# Tuning a nanobody against a rhodanese-like domain

The target is a rhodanese-like domain-containing protein from Fodinibius, and the binder is a nanobody with three binding loops, CDR1 to CDR3.

Target sequence: MQRISATHLHDRMTSENRPVLINALSEEAFEAKRIPGSINITEHNLECATNVIPDKDQDIVVYCANADCDASPKLAEKLTEMGYNNVWDFEEGLAGWRSEGYRLTGTDVS

Starting nanobody: QVQLVESGGGLVQPGRSLRLSCAASGYSLRNVIVAWYRQAPGKQRELVASILLESYIKYADSVKGRFTISRDNGKNTVYLQMNSLKPEDTAVYYCNVNDEEYWGQGTQVTVSS

The site on the target includes R18, the stretch from R34 to N40, N51 to I53, and R103. Residues are numbered sequentially along each chain, not by an antibody scheme.

Every structure and binding outcome here comes from computation, not experiment. Each mutant is made from the best design so far, called the reference, and compared with it.

## CDR1 and CDR3 beside the target's arginines

The binder's V32, in CDR1, rests against the target's R18. Would V32D disrupt binding?

Prediction: No, it enhances binding, and this mutant becomes the reference. D32 only grazes the target's R18, but the binder's N31 and N98 gain hydrogen bonds to that arginine while S28 loses one. A negative charge near R18 may help, as may the rearranged neighbors.

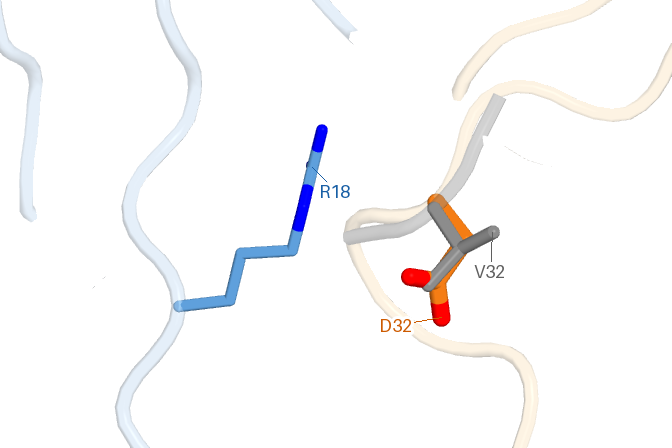
V32D beside the target's R18, with the old side chain in gray, the new one in orange and target residues in blue. Dashes in these pictures mark polar contacts in a single prediction; the discussion ignores those that don't recur across predictions.

The binder's E100, in CDR3, only brushes the target's R103. Does E100R improve binding, or is it a liability?

Prediction: It's a liability, and E100 stays. The new arginine lies close to the target's R18, so repulsion between like charges is a likely cost.

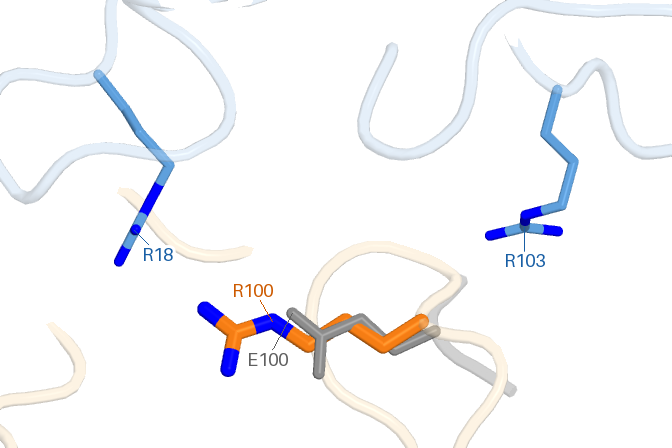
E100R with the target's R18 and R103.

The binder's N98, in CDR3, hydrogen-bonds to the target's R18 and makes a backbone-to-backbone bond with G37. Does N98W weaken or strengthen binding?

Prediction: It weakens binding, so N98 is kept. Tryptophan leans on the target's T14 and P36 and forms hydrogen bonds with P36 and R103, but both original bonds disappear. The bulky ring probably shifts the fit, since the binder's I33 and S55 also lose contacts.

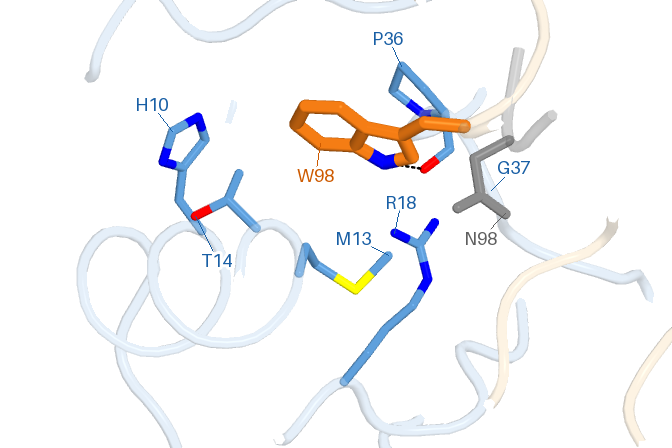
N98W among the target's T14, R18, P36 and G37.

The binder's E100 still sits at the fringe of the target's R103. Might the E100W mutant be expected to bind more poorly?

Prediction: Yes, poorer binding is expected, and the reference stands. Tryptophan makes as little contact as glutamate did. Both replacements at this position remove a negative charge, which suggests that E100 helps at a distance near the target's arginines.

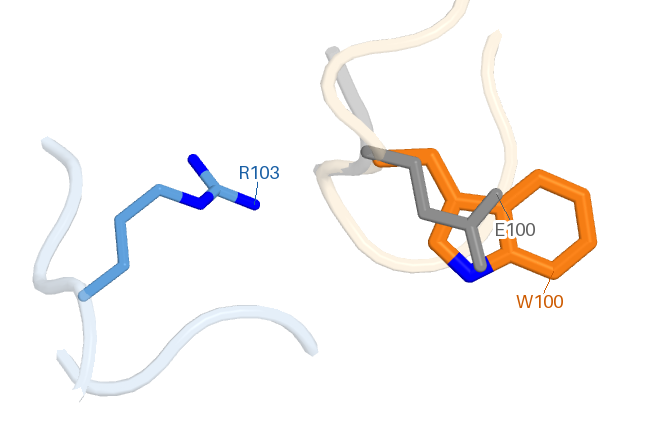
E100W near the target's R103.

The binder's D99, in CDR3, forms a salt bridge with the target's R34, packs against P36 and T105, and hydrogen-bonds with G37 and R103. Does D99E give better affinity than the reference has?

Prediction: Yes, the computed affinity is better, and E99 is carried forward. It keeps the salt bridge and hydrogen bonds, though it no longer touches the target's T105. The contacts do not explain the gain; the longer side chain may reach R34 with less strain.

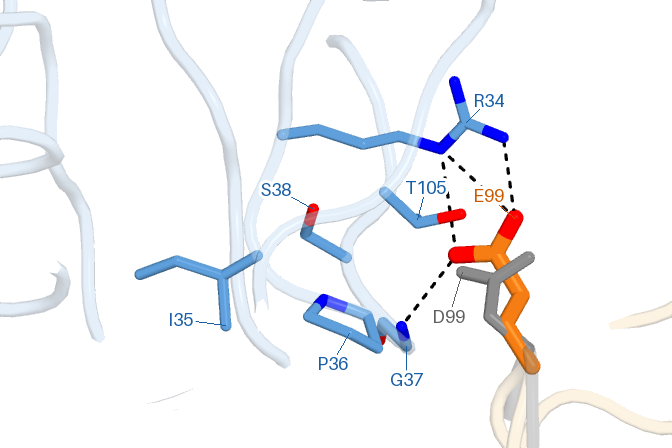
D99E with the target's R34, P36, G37 and T105.

## CDR1 and CDR2 across the middle of the site

The binder's N31, in CDR1, hydrogen-bonds with the target's R18 and Q58 and touches V20. Would N31T disrupt binding?

Prediction: No, binding looks undisturbed, and with no clear gain N31 stays. Threonine preserves the contacts with the target's R18 and V20, so the lost bond to Q58 seems dispensable here.

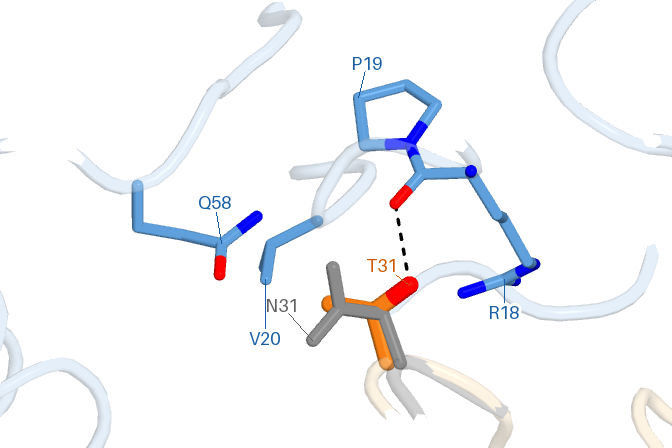
N31T with the target's R18, V20 and Q58.

The binder's I33, in CDR1, lies across the target's G37, S38 and I39. Does I33Q improve binding, or is it a liability?

Prediction: It's a liability, and the mutation is dropped. Glutamine only skims the target's G37 and S38 and loses I39. Its polar end is probably a poor substitute for a hydrocarbon surface here.

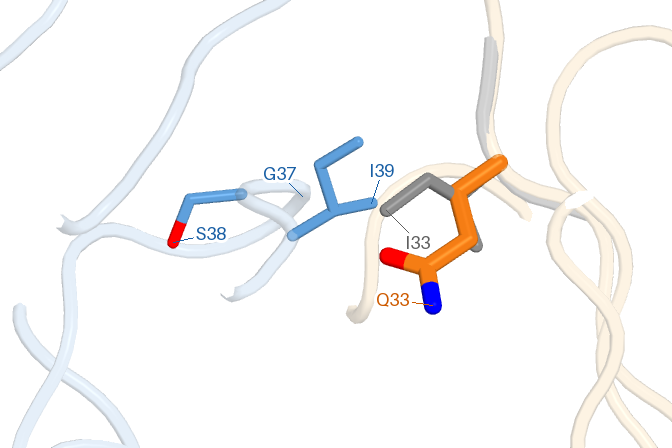
I33Q over the target's G37, S38 and I39.

The binder's S55, in CDR2, hydrogen-bonds to the backbone of the target's N51. Does S55G weaken or strengthen binding?

Prediction: Neither; binding holds steady, and S55 is retained. Glycine loses the bond and hardly meets the target's N51 or V52. The bond may be worth little because water can take the serine's place.

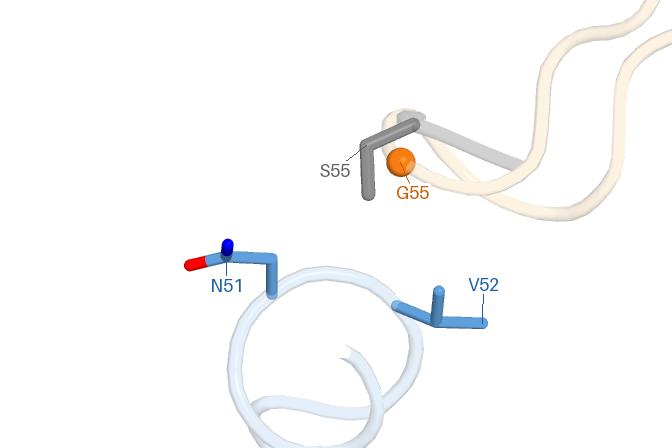
S55G near the target's N51 and V52.

In the reference, the binder's D32 now forms a salt bridge with the target's R18. The binder's I33 covers the target's G37 to I39, and its L52, in CDR2, touches the target's I39. Might a mutant combining D32V, I33L and L52F be expected to bind more poorly?

Prediction: No; it should bind better, and all three mutations enter the reference. F52 spans the target's V20 and I39, L33 settles on G37, and the restored V32 packs against R18. The backbones of the binder's S28 and R30 also bond to that arginine. Broader nonpolar packing may outweigh the lost salt bridge, but no single mutation can take the credit.

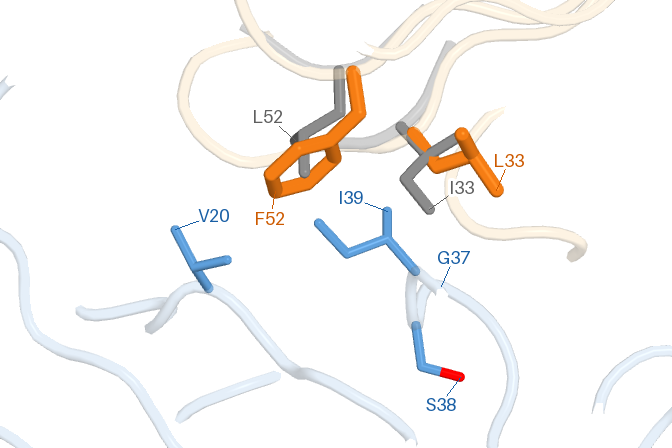
I33L and L52F with the target's V20, G37, S38 and I39.

The binder's F52 covers the target's V20 and I39. Does F52I give better affinity than the reference has?

Prediction: No, the computed affinity is poorer, so F52 remains. Isoleucine touches only the target's I39, leaving V20 to the binder's L53, and the binder's N98 loses its backbone bond with the target's G37. A shorter side chain that branches near the backbone may fit this space less well.

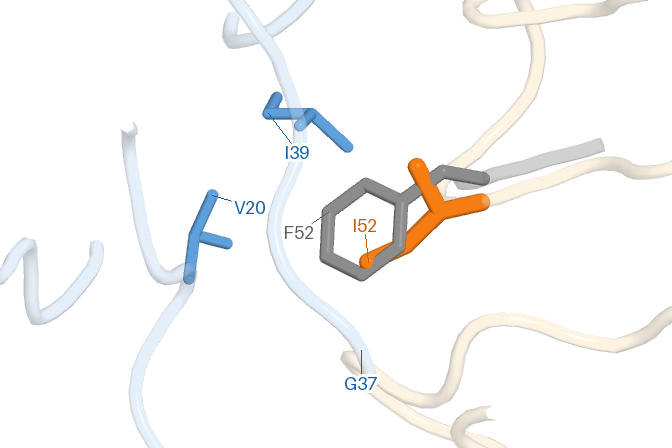
F52I with the target's V20, G37 and I39.

The binder's R30 and N31 both hydrogen-bond with the target's R18, N31 also bonds to the target's Q58, and the binder's F52 lies on the target's V20 and I39. Would R30P, N31S and F52Y together disrupt binding?

Prediction: Yes, binding is disrupted, and none is kept. P30 and S31 make no lasting contact, and Y52 touches only the target's I39. The binder's S28 and V32 also let go of the target's R18. Losing CDR1's hold is a plausible cause, though the mutations' effects cannot be separated.

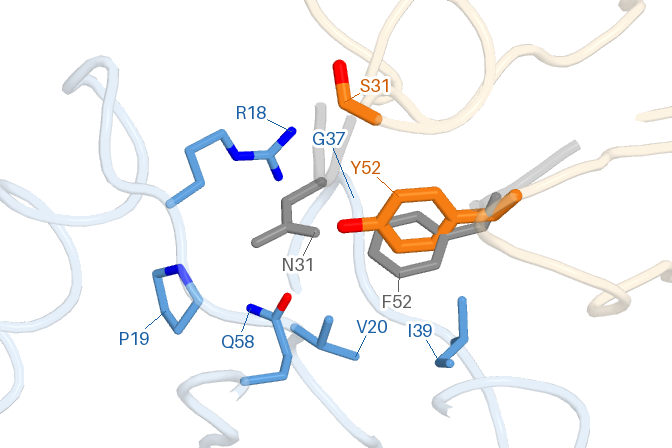
F52Y and N31S with the target's R18, V20, I39 and Q58.

The binder's L33 and N98 both sit against the target's G37, N98 with a backbone bond, while the binder's F52 covers the target's V20 and I39. Does combining L33G, F52L and N98G improve binding, or is it a liability?

Prediction: It's a severe liability, and the reference is unchanged. The nanobody can no longer be placed on the target with confidence, so its contacts are unknown. Shrinking three side chains at once probably removes too much packing, and the glycines may loosen the loops.

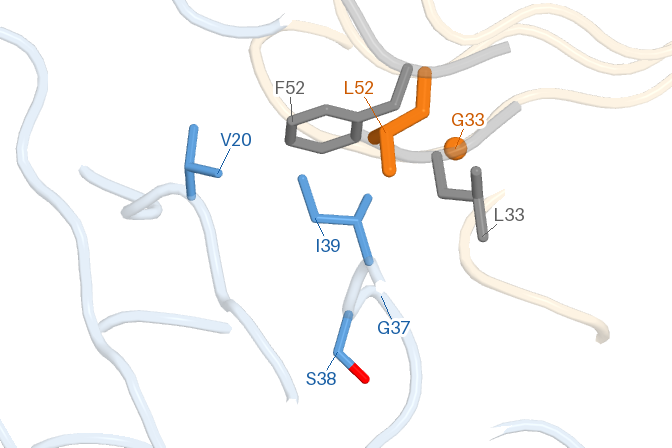
F52L and L33G with the target's V20, G37, S38 and I39.

The binder's L33 rests on the target's G37. Does L33T alone weaken or strengthen binding?

Prediction: It weakens binding sharply, so L33 stays. Threonine finds no stable contact, and the binder's N98 and E99 lose their hydrogen bonds to the target's G37. Together with I33Q, this suggests that a sizeable nonpolar side chain is needed here, perhaps partly to support CDR3.

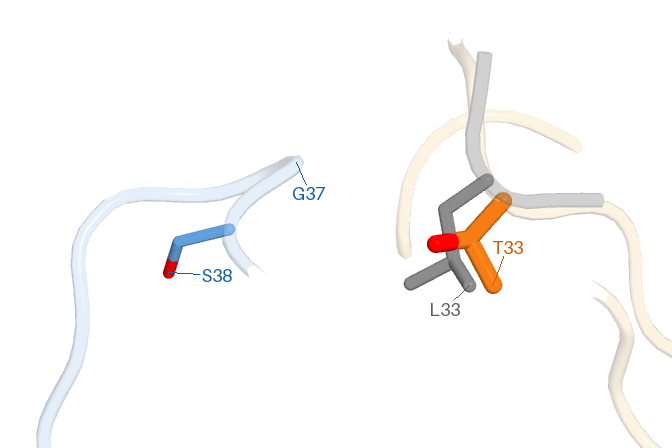
L33T near the target's G37 and S38.

The binder's F52 faces the target's nonpolar V20 and I39. Might the F52D mutant be expected to bind more poorly?

Prediction: Yes, far poorer binding is expected, and the mutation is discarded. No reliable bound arrangement emerges. Aspartate would have to give up water against a greasy surface, which is probably too costly.

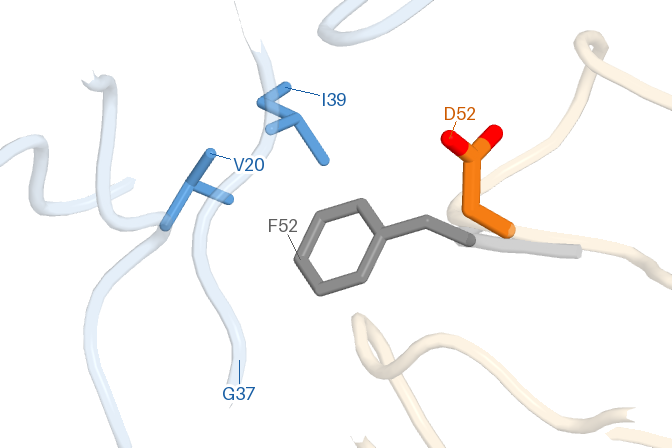
F52D with the target's V20, G37 and I39.

With the binder's F52 still on the target's V20 and I39, does F52M give better affinity than the reference has?

Prediction: No, the computed affinity is about equal, and F52 is kept. Methionine touches the target's I39, while the binder's N31 and L53 take up V20. Neither a ring nor direct contact with V20 seems essential, and the long, flexible chain may adapt where isoleucine cannot.

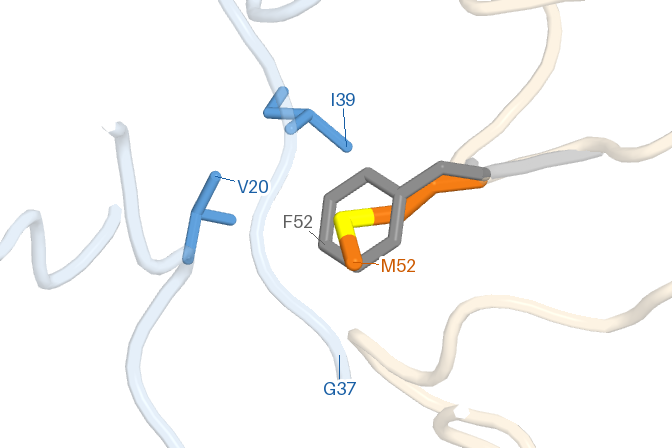
F52M with the target's V20, G37 and I39.

## The R34 salt bridge and the I39 surface

The binder's E99 forms a salt bridge with the target's R34, packs against P36 and T105, and hydrogen-bonds with G37 and R103. Would E99D disrupt binding?

Prediction: Yes, binding is badly disrupted, and E99 stays. Aspartate keeps all the same partners, but the binder's S28, R30 and N31 lose their hydrogen bonds to the target's R18. The shorter side chain may pull the nanobody into a less favorable position. Glutamate comes out ahead in both comparisons at this site.

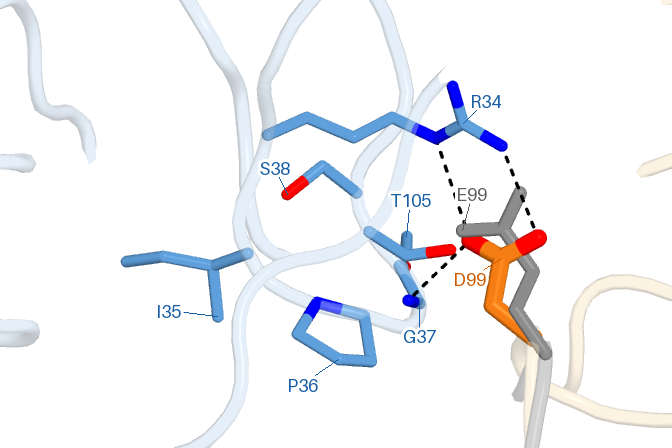
E99D with the target's R34, P36, G37 and T105.

The binder's Y56, in CDR2, packs against the target's I39 and V52 and hydrogen-bonds to the backbone of N40. Does Y56E improve binding, or is it a liability?

Prediction: It's a major liability, so Y56 is retained. The modelled complex becomes too uncertain to read contacts from. Glutamate likely fails to replace the ring's packing and brings a charge to a nonpolar patch.

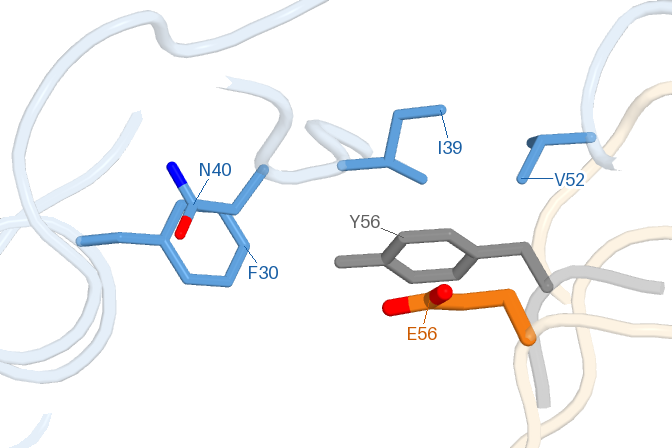
Y56E with the target's F30, I39, N40 and V52.

## The whole interface

The best design overall is the D32V, I33L and L52F mutant, which also carries the earlier D99E. With position 32 back to valine, it differs from the start by I33L, L52F and D99E. It is predicted to bind far better than the starting nanobody, and its interface is modelled with confidence.

Final nanobody: QVQLVESGGGLVQPGRSLRLSCAASGYSLRNVLVAWYRQAPGKQRELVASIFLESYIKYADSVKGRFTISRDNGKNTVYLQMNSLKPEDTAVYYCNVNEEEYWGQGTQVTVSS

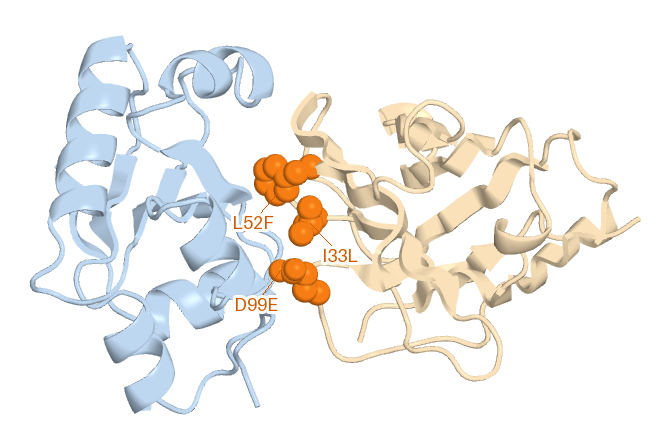
The final complex, with the target in pale blue, the binder in pale orange and the side chains that differ from the start as orange spheres.

The predictions favor a nonpolar center on the binder: leucine or isoleucine at 33 over the target's G37, phenylalanine or methionine at 52 against the target's I39, and tyrosine at 56 on the target's I39 and V52. Around it, they favor glutamate over aspartate at binder position 99 for the target's R34, asparagine at 98 beside the target's G37, and glutamate at 100 near the arginines. CDR1 keeps its hydrogen bonds to the target's R18 in the best design, while threonine at binder position 31 and glycine at 55 are each tolerated.

In the binder, the predictions argue against polar side chains at 33, acids at 52 or 56, isoleucine at 52, tryptophan at 98, and giving up the negative charge at 100.